The starting design was a nanobody modelled against a largely helical patch of the DUF7344 domain-containing protein from Natronorubrum texcoconense.

Target sequence: MIRHDATVVSMANTALPFKSPPEPELLARYQRILDCLDSLSGAVPVDRLADELLALEPAADVERIRIRLHHSDLPRLEDTGVLSYDRTRRHVRLLE

Starting nanobody: QVQLQESGGGLVQAGGSLRLSCAASGNIRSNDEMGWYRQAPGKEREFVAAIISGRLTLYADSVKGRFTISRDNAKNTVYLQMNSLKPEDTAVYYCASDFGRYWGQGTQVTVSS

Computed backbone of the complex, before any changes:
């Protein structure tokens, strides 16, 4: 058997509320966020995540990235079950 | 350059199941987004499911609870398990990657009543 872990870890019943295809830019942004978190491991401060994302987003403003993460991206991703977000401490952690 | 090859389509009775496979080759990373779209005759292509970073799964409301996307990262292969199929699921199913940048040739799924 050459199968490796192709396991879906999403909480499928809480997936993002899309009725039509999500915009490619939104999905690409989620991929970047998850990839960065995967490479950093543990509880990651939002400021550190924002700095990593700044290097990947042309013409980005790091403060705009922080605001978007805190108010939109991380809460929405948390609703899917892929990560947990401590809004008070502003730390994010991938879930298994 | 990425090549996507679908397989597993066919004719099935309503209530039945099919499993689609999509093998990706070429310049694709194991965590790159892969997903499924479908197009019925006379309709626009619509999103079905995607898996992002090997972790986040997304489903269209019309298939949630019936379809499951999964990925074998070692093979760069994505699967779509389709259960409780309905005639409305009849369509050509396309594998896509990199958020619609690359597409396969499509595989026909026909659900008879």
């Amino acid at each position: 058997m050459i199968r490796h872990d192709a396991t879906v870890v999403s909480m499928a019943n809480t997936a993002l509320p899309f009725k039509s295809p999500p915009e490619p830019e939104l999905l690409a942004r989620y991929q970047r966020i998850l990839d960065c978190l995967d490479s950093l491991s543990g509880a990651v401060p939002v400021d550190r995540l924002a700095d990593e994302l700044l290097a990947l987003e042309p013409a980005a403003d790091v403060e705009r990235i922080r605001i978007r993460l805190h108010h939109s991206d991380l809460p929405r991703l948390e609703d899917t079950g892929v990560l947990s977000y401590d809004r008070t401490r502003r730390h994010v952690r991938l879930l298994e | 350059q990425v090549q996507l090859q679908e397989s597993g389509g066919g004719l099935v009775q309503a209530g039945g199941s099919l499993r689609l496979s999509c093998a990706a080759s070429g310049n694709i990373r194991s965590n790159d987004e892969m997903g499924w779209y479908r197009q019925a005759p006379g309709k626009e292509r619509e999103f079905v499911a995607a898996i992002i970073s090997g972790r986040l799964t997304l489903y269209a409301d019309s298939v949630k609870g019936r379809f499951t996307i999964s990925r074998d990262n070692a093979k760069n292969t994505v699967y779509l398990q389709m259960n409780s199929l309905k005639p409305e699921d009849t369509a050509v199913y396309y594998c896509a990657s990199d958020f619609g940048r690359y597409w396969g040739q499509g595989t026909q799924v026909t659900v008879s009543s």

All structures and binding effects here are predictions, obtained by evaluating computer models of the interface rather than by measurement. Residues are numbered sequentially along each chain, not by an antibody scheme.

The binder's CDR2 supplied much of the interface. Its I52, L56 and L58 covered a mostly nonpolar surface including target L27, Y30 and L34, while S53 hydrogen-bonded to target Q31 and D35, and R55 formed a salt bridge with target D38. In CDR1, R29 paired with target D35 and E33 bonded to target Q31. F99 in CDR3 lay against target L27, A28 and Q31, and framework F47 rested on target P21 and P22.

Each candidate carried changes to the binder and was compared with the parent, the best design up to that point.

## Candidate 1: E33->H

E33 in CDR1 made a backbone hydrogen bond to target Q31. With histidine there, the candidate ranked about level with the parent, which was retained. The pose shifted but the bond survived, as is plausible for a contact made through the main chain.

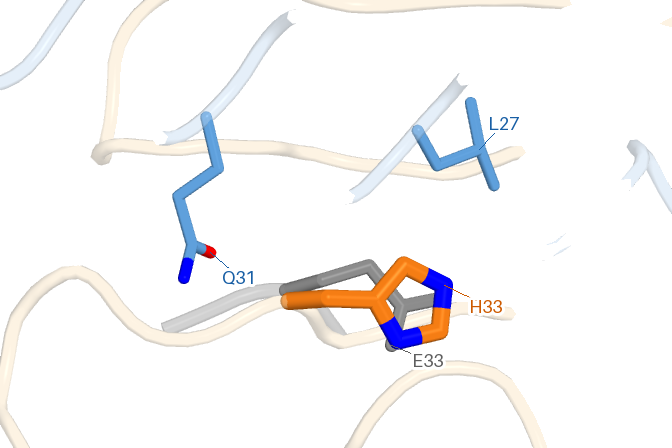
E33->H near target L27 and Q31, with the old side chain gray, the new one orange and target residues blue. Throughout, dashed lines are the polar contacts of just the one model drawn; some don't hold up in repeat predictions, and the text doesn't count them.

## Candidate 2: Y59->F

This change removed the hydroxyl from Y59, a CDR2 residue that only grazed target F18. The predicted effect was neutral, and the parent stayed. F59 found no lasting contact, and in the shifted pose binder R29 lost its salt bridge to target D35. Neither the hydroxyl nor that bridge appeared essential.

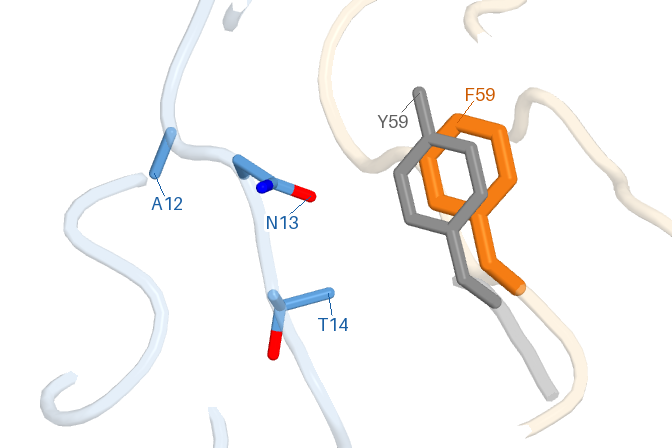
Y59->F, shown with target A12, N13 and T14.

## Candidate 3: F99->G

F99 in CDR3 packed against target L27, A28 and Q31, and glycine removed its side chain entirely. The change was predicted to stabilize the complex, making this the new parent.

G99 only brushed target P24, E25 and A28. The binder repositioned so that its E33 packed against target L27, though R55 lost a hydrogen bond to the backbone of target L95. The ring may have prevented a better overall fit, despite its own contacts.

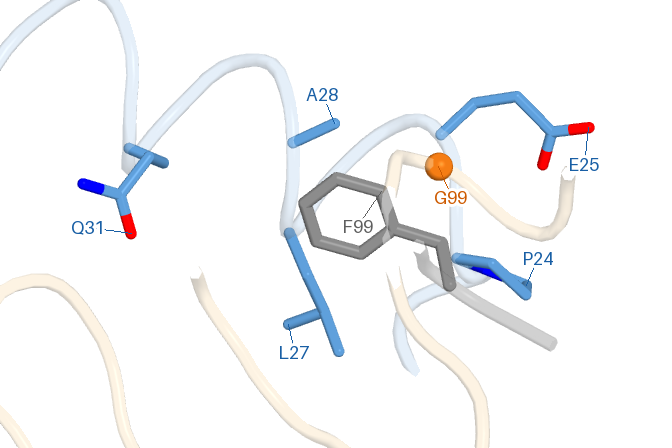
F99->G beside target P24, E25, L27, A28 and Q31.

## Candidate 4: R55->M

R55 in CDR2 formed a salt bridge with target D38 and leaned on target V82. The methionine candidate ranked far worse and was discarded. It could not be placed reliably on the target. Methionine is long and flexible like arginine but uncharged, so losing the pairing with D38 was the likely cause.

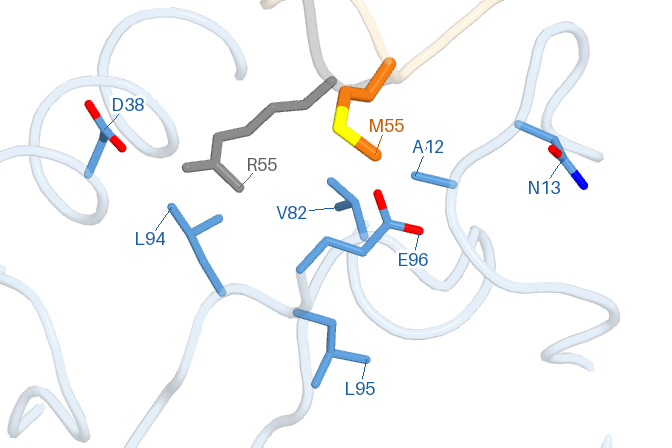
R55->M, with target residues including D38, V82 and L94.

## Candidate 5: L58->M

In this parent, L58 in CDR2 made only glancing contact with target L27 and T80. Methionine left the ranking essentially unchanged and was not adopted. M58 packed against target M11, L27 and Y30, but the pose moved and binder F47 lost its contact with target P21. The gain and loss may have cancelled.

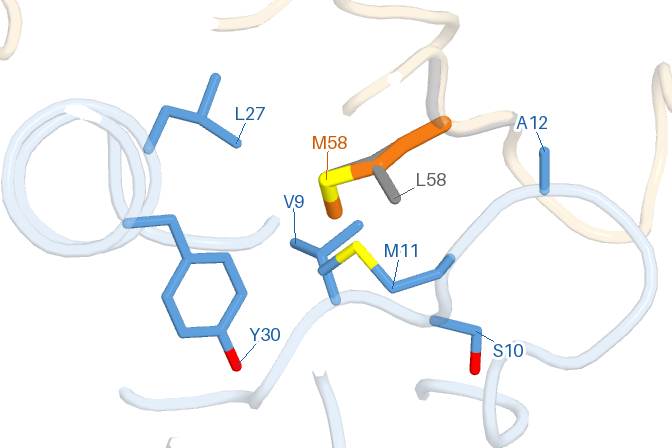
L58->M near target M11, L27 and Y30, with the old binder laid onto the new pose.

## Candidate 6: G99->E

G99 in CDR3 sat just within reach of target P24, E25 and A28. Glutamate had a negative predicted effect, so glycine remained. No dependable pose emerged. Restoring bulk, or bringing a negative charge near target E25, could each have been responsible.

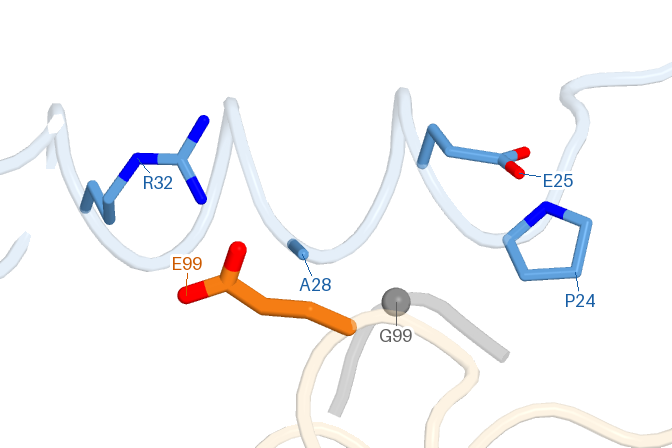
G99->E near target P24, E25, A28 and R32, with the variant laid onto the parent's pose.

## Candidate 7: N31->D

Binder N31 in CDR1 made a backbone hydrogen bond to target Q31. Aspartate, similar in shape but charged, ranked much like the parent and was not carried forward. The bond persisted in a shifted pose, with D31 close to the like charge of target D35. Any repulsion was apparently too weak to affect the ranking.

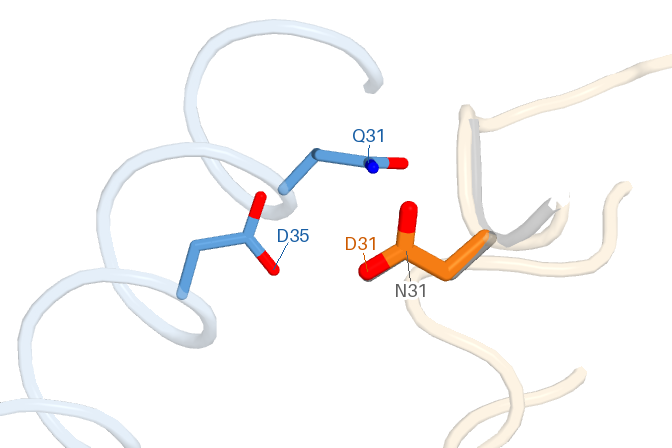
N31->D beside target Q31 and D35, with the old binder laid onto the new pose.

## Candidate 8: E33->H

The histidine change returned on the G99 parent, where E33 packed against target L27, A28 and Q31 as well as making its backbone bond to Q31. This time it was predicted to destabilize the complex, and E33 was kept.

In the shifted pose, H33 still touched L27 and A28 and hydrogen-bonded to Q31, but no longer packed against Q31. Position 33 had probably become more selective as it settled against the target. A change that is neutral in one parent need not be neutral in the next.

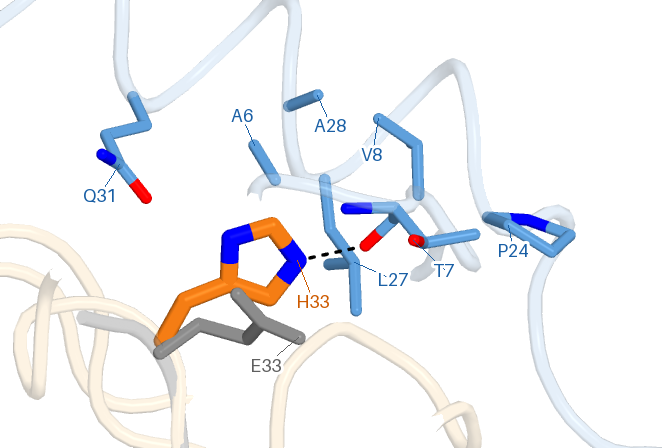
E33->H near target L27, A28 and Q31, with the old binder laid onto the new pose.

## Candidate 9: I52->Y

I52 in CDR2 nestled against target L27, Y30 and Q31. The predicted effect of tyrosine was strongly negative, and the parent stood. The model gave no trustworthy placement, most likely because a large, rigid ring could not fit a space suited to a branched aliphatic side chain.

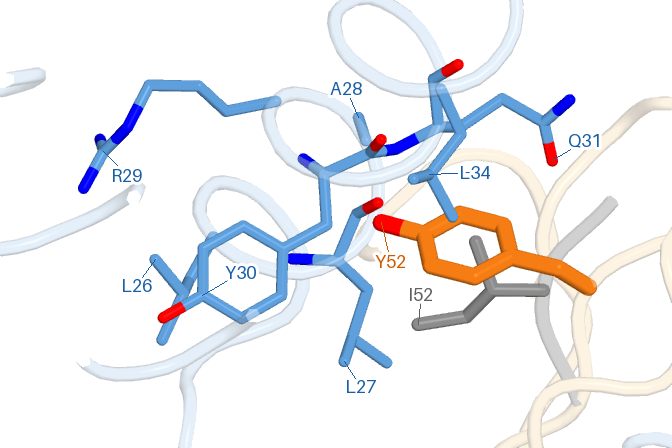
I52->Y near target L27, Y30, Q31 and L34, with the variant laid onto the parent's pose.

## Candidate 10: L56->A and G99->K

L56 in CDR2 packed against target L34 and T80, while G99 in CDR3 skimmed target P24, E25 and A28. Together, alanine and lysine ranked worse, and both were dropped. The resulting pose was uncertain. Alanine may have left a gap in the nonpolar packing, or lysine may have crowded position 99, but the pair could not separate these explanations.

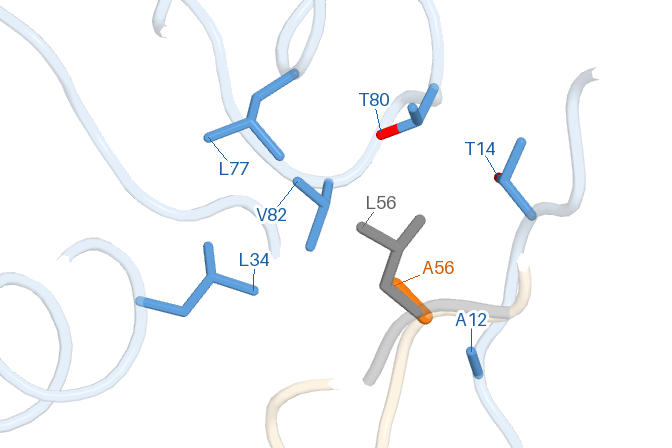
L56->A near target L34, L77, T80 and V82, with the variant laid onto the parent's pose.

## Candidate 11: G54->N

G54 in CDR2 had no persistent contact with the target. Asparagine gave a positive predicted effect and was carried into the new parent.

N54 made no steady contact either. The pose shifted, and neighboring R55 gained a salt bridge with target E96, while binder F47 lost contact with target P21. The benefit was probably indirect, perhaps through a less flexible loop that presented R55 better.

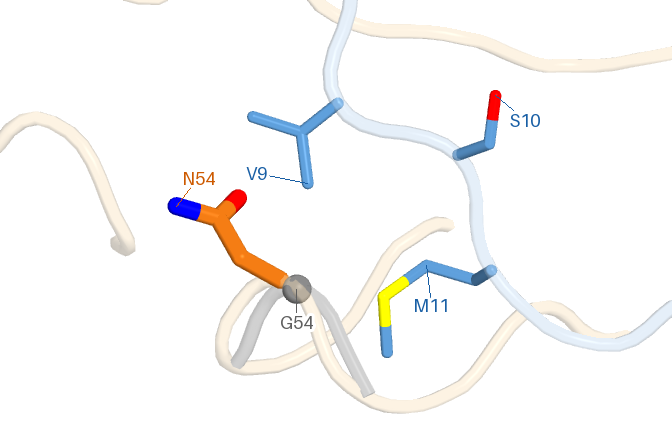
G54->N, shown with target V9, S10 and M11.

## Candidate 12: R55->Q and G100->Y

R55 now formed salt bridges with target D38 and E96 and packed against target L94, whereas G100 in CDR3 scarcely reached target P24. The combination of glutamine and tyrosine was predicted to destabilize the complex severely and was rejected. It had no reliable pose. The lost charge fitted the earlier result at position 55, although the added bulk at position 100 may also have contributed.

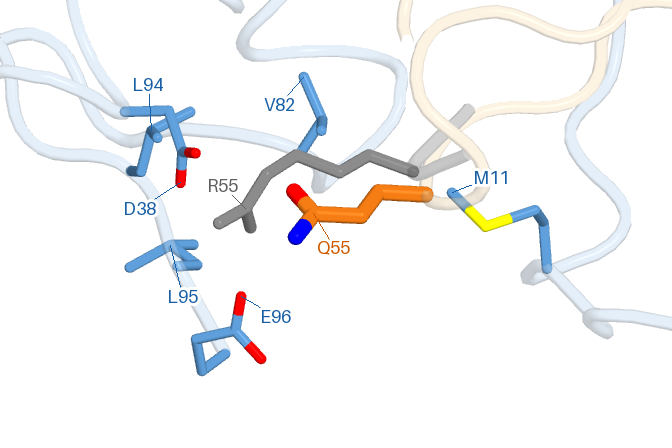
R55->Q near target D38, L94 and E96, with the variant laid onto the parent's pose.

## Candidate 13: R55->M

Methionine alone replaced R55 on the N54 parent, where the arginine engaged target D38, E96 and L94. The candidate ranked far below the parent, so arginine stayed. Once more the binder could not be docked with confidence. Seeing this in two parents strengthened the inference that nonpolar packing could not replace the positive charge.

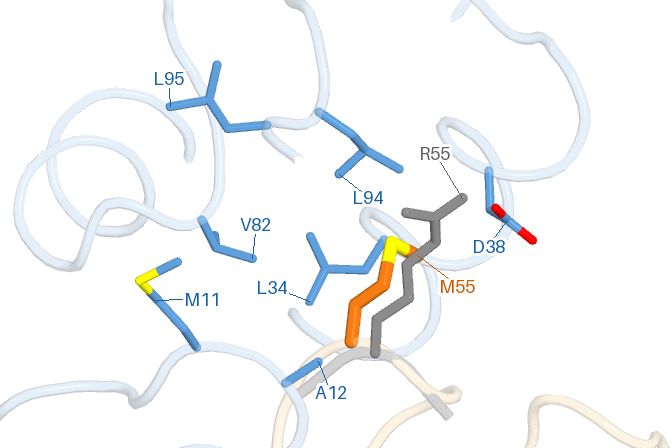
R55->M, with target residues including D38, V82 and L94.

## Candidate 14: D32->E and I52->V

D32 in CDR1 lightly touched target Q31, and I52 in CDR2 packed against target L27, Y30 and Q31. With the first lengthened and the second shortened, the candidate ranked better and became the parent.

E32 remained marginal at Q31. V52 kept Y30 and Q31 but released target L27, as did binder F47. The contacts did not explain the improvement, and neither change could be credited alone.

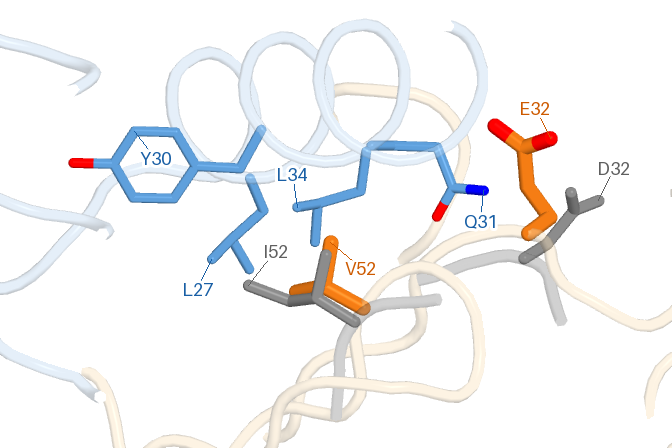
I52->V and D32->E, shown with target L27, Y30, Q31 and L34.

## Candidate 15: V52->I and N54->G

These changes restored two original CDR2 residues while leaving E32 in place. V52 had packed against target Y30 and Q31, and N54 had no regular target contact. The predicted effect was negative, so V52 and N54 were retained.

I52 regained target L27 in a shifted pose, and G54 again had no stable contact. The result supported the V52 and N54 pair without showing how much each contributed.

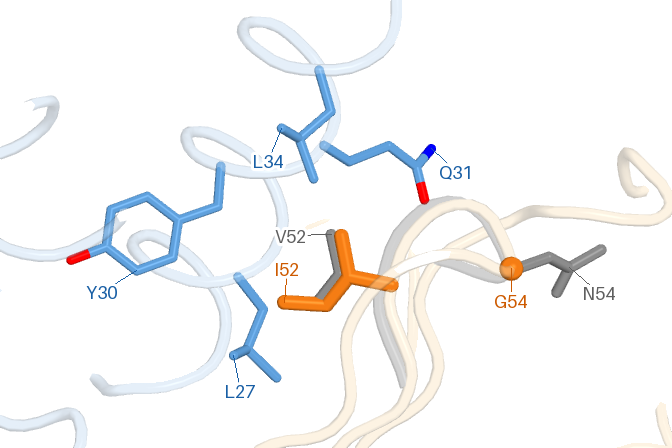
V52->I and N54->G near target L27, Y30, Q31 and L34, with the old binder laid onto the new pose.

## Candidate 16: R29->N and S53->K

Binder R29 in CDR1 formed a salt bridge with target D35. S53 in CDR2 hydrogen-bonded to D35, made a backbone bond with target Q31 and packed against target L34. The double change ranked worse and was not kept.

N29 had no steady contact, but K53 bridged target D35 and D38. As the pose moved, binder R45 paired with target E23, and R55 gained contacts with target V82 and L95. However, binder N31 lost its bonds to target Q31 and D35, and V52 left target Y30. The new contacts apparently did not repay these losses, though either change could have been responsible.

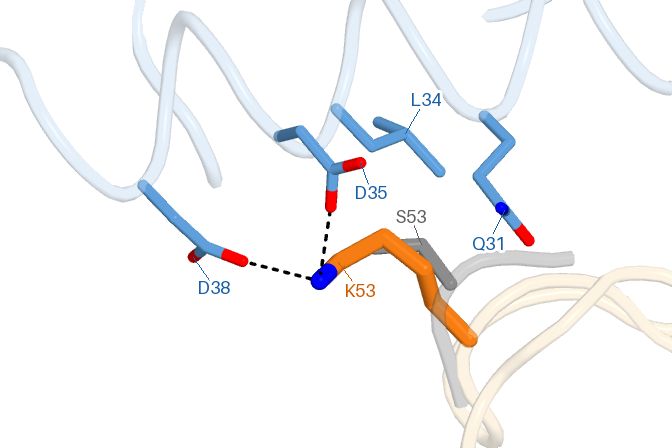
S53->K among target Q31, L34, D35 and D38.

## The final design

Candidate 14 was the best overall, carrying F99->G, G54->N, D32->E and I52->V. It ranked far better than the starting design, and its predicted interface was of moderate confidence.

Final nanobody: QVQLQESGGGLVQAGGSLRLSCAASGNIRSNEEMGWYRQAPGKEREFVAAIVSNRLTLYADSVKGRFTISRDNAKNTVYLQMNSLKPEDTAVYYCASDGGRYWGQGTQVTVSS

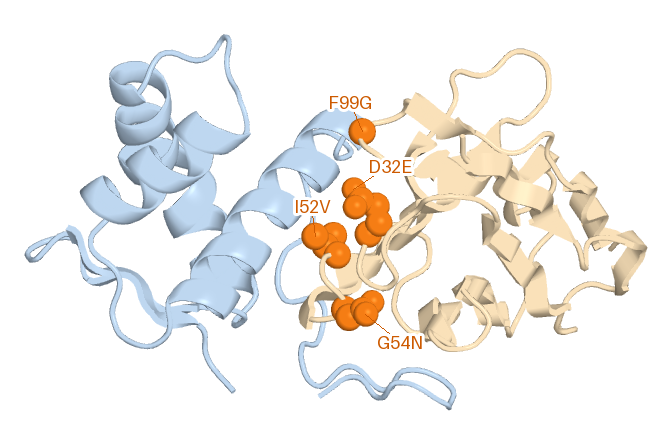
The whole final complex, with the target pale blue, the binder pale orange and side chains that differ from the start as orange spheres.

The predictions most clearly favored arginine at binder position 55, facing target D38. They also favored keeping the polar network around target Q31 and D35, supplied by binder R29, N31, E33 and S53. The nonpolar contacts came from V52 against target Y30 and Q31, L56 against target L34, T80 and V82, and A50 against target L27, with framework Y37, F47 and W103 covering the target's prolines at 21, 22 and 24.

The preferred binder had a compact aliphatic side chain at 52, glycine at 99 and asparagine at 54, the last probably acting through the loop. The predictions argued against neutralizing position 55, placing an aromatic ring at 52, restoring bulk at 99 or using histidine at 33 alongside G99. For this target, they favored a close fit around a well-placed arginine over simply adding contacts.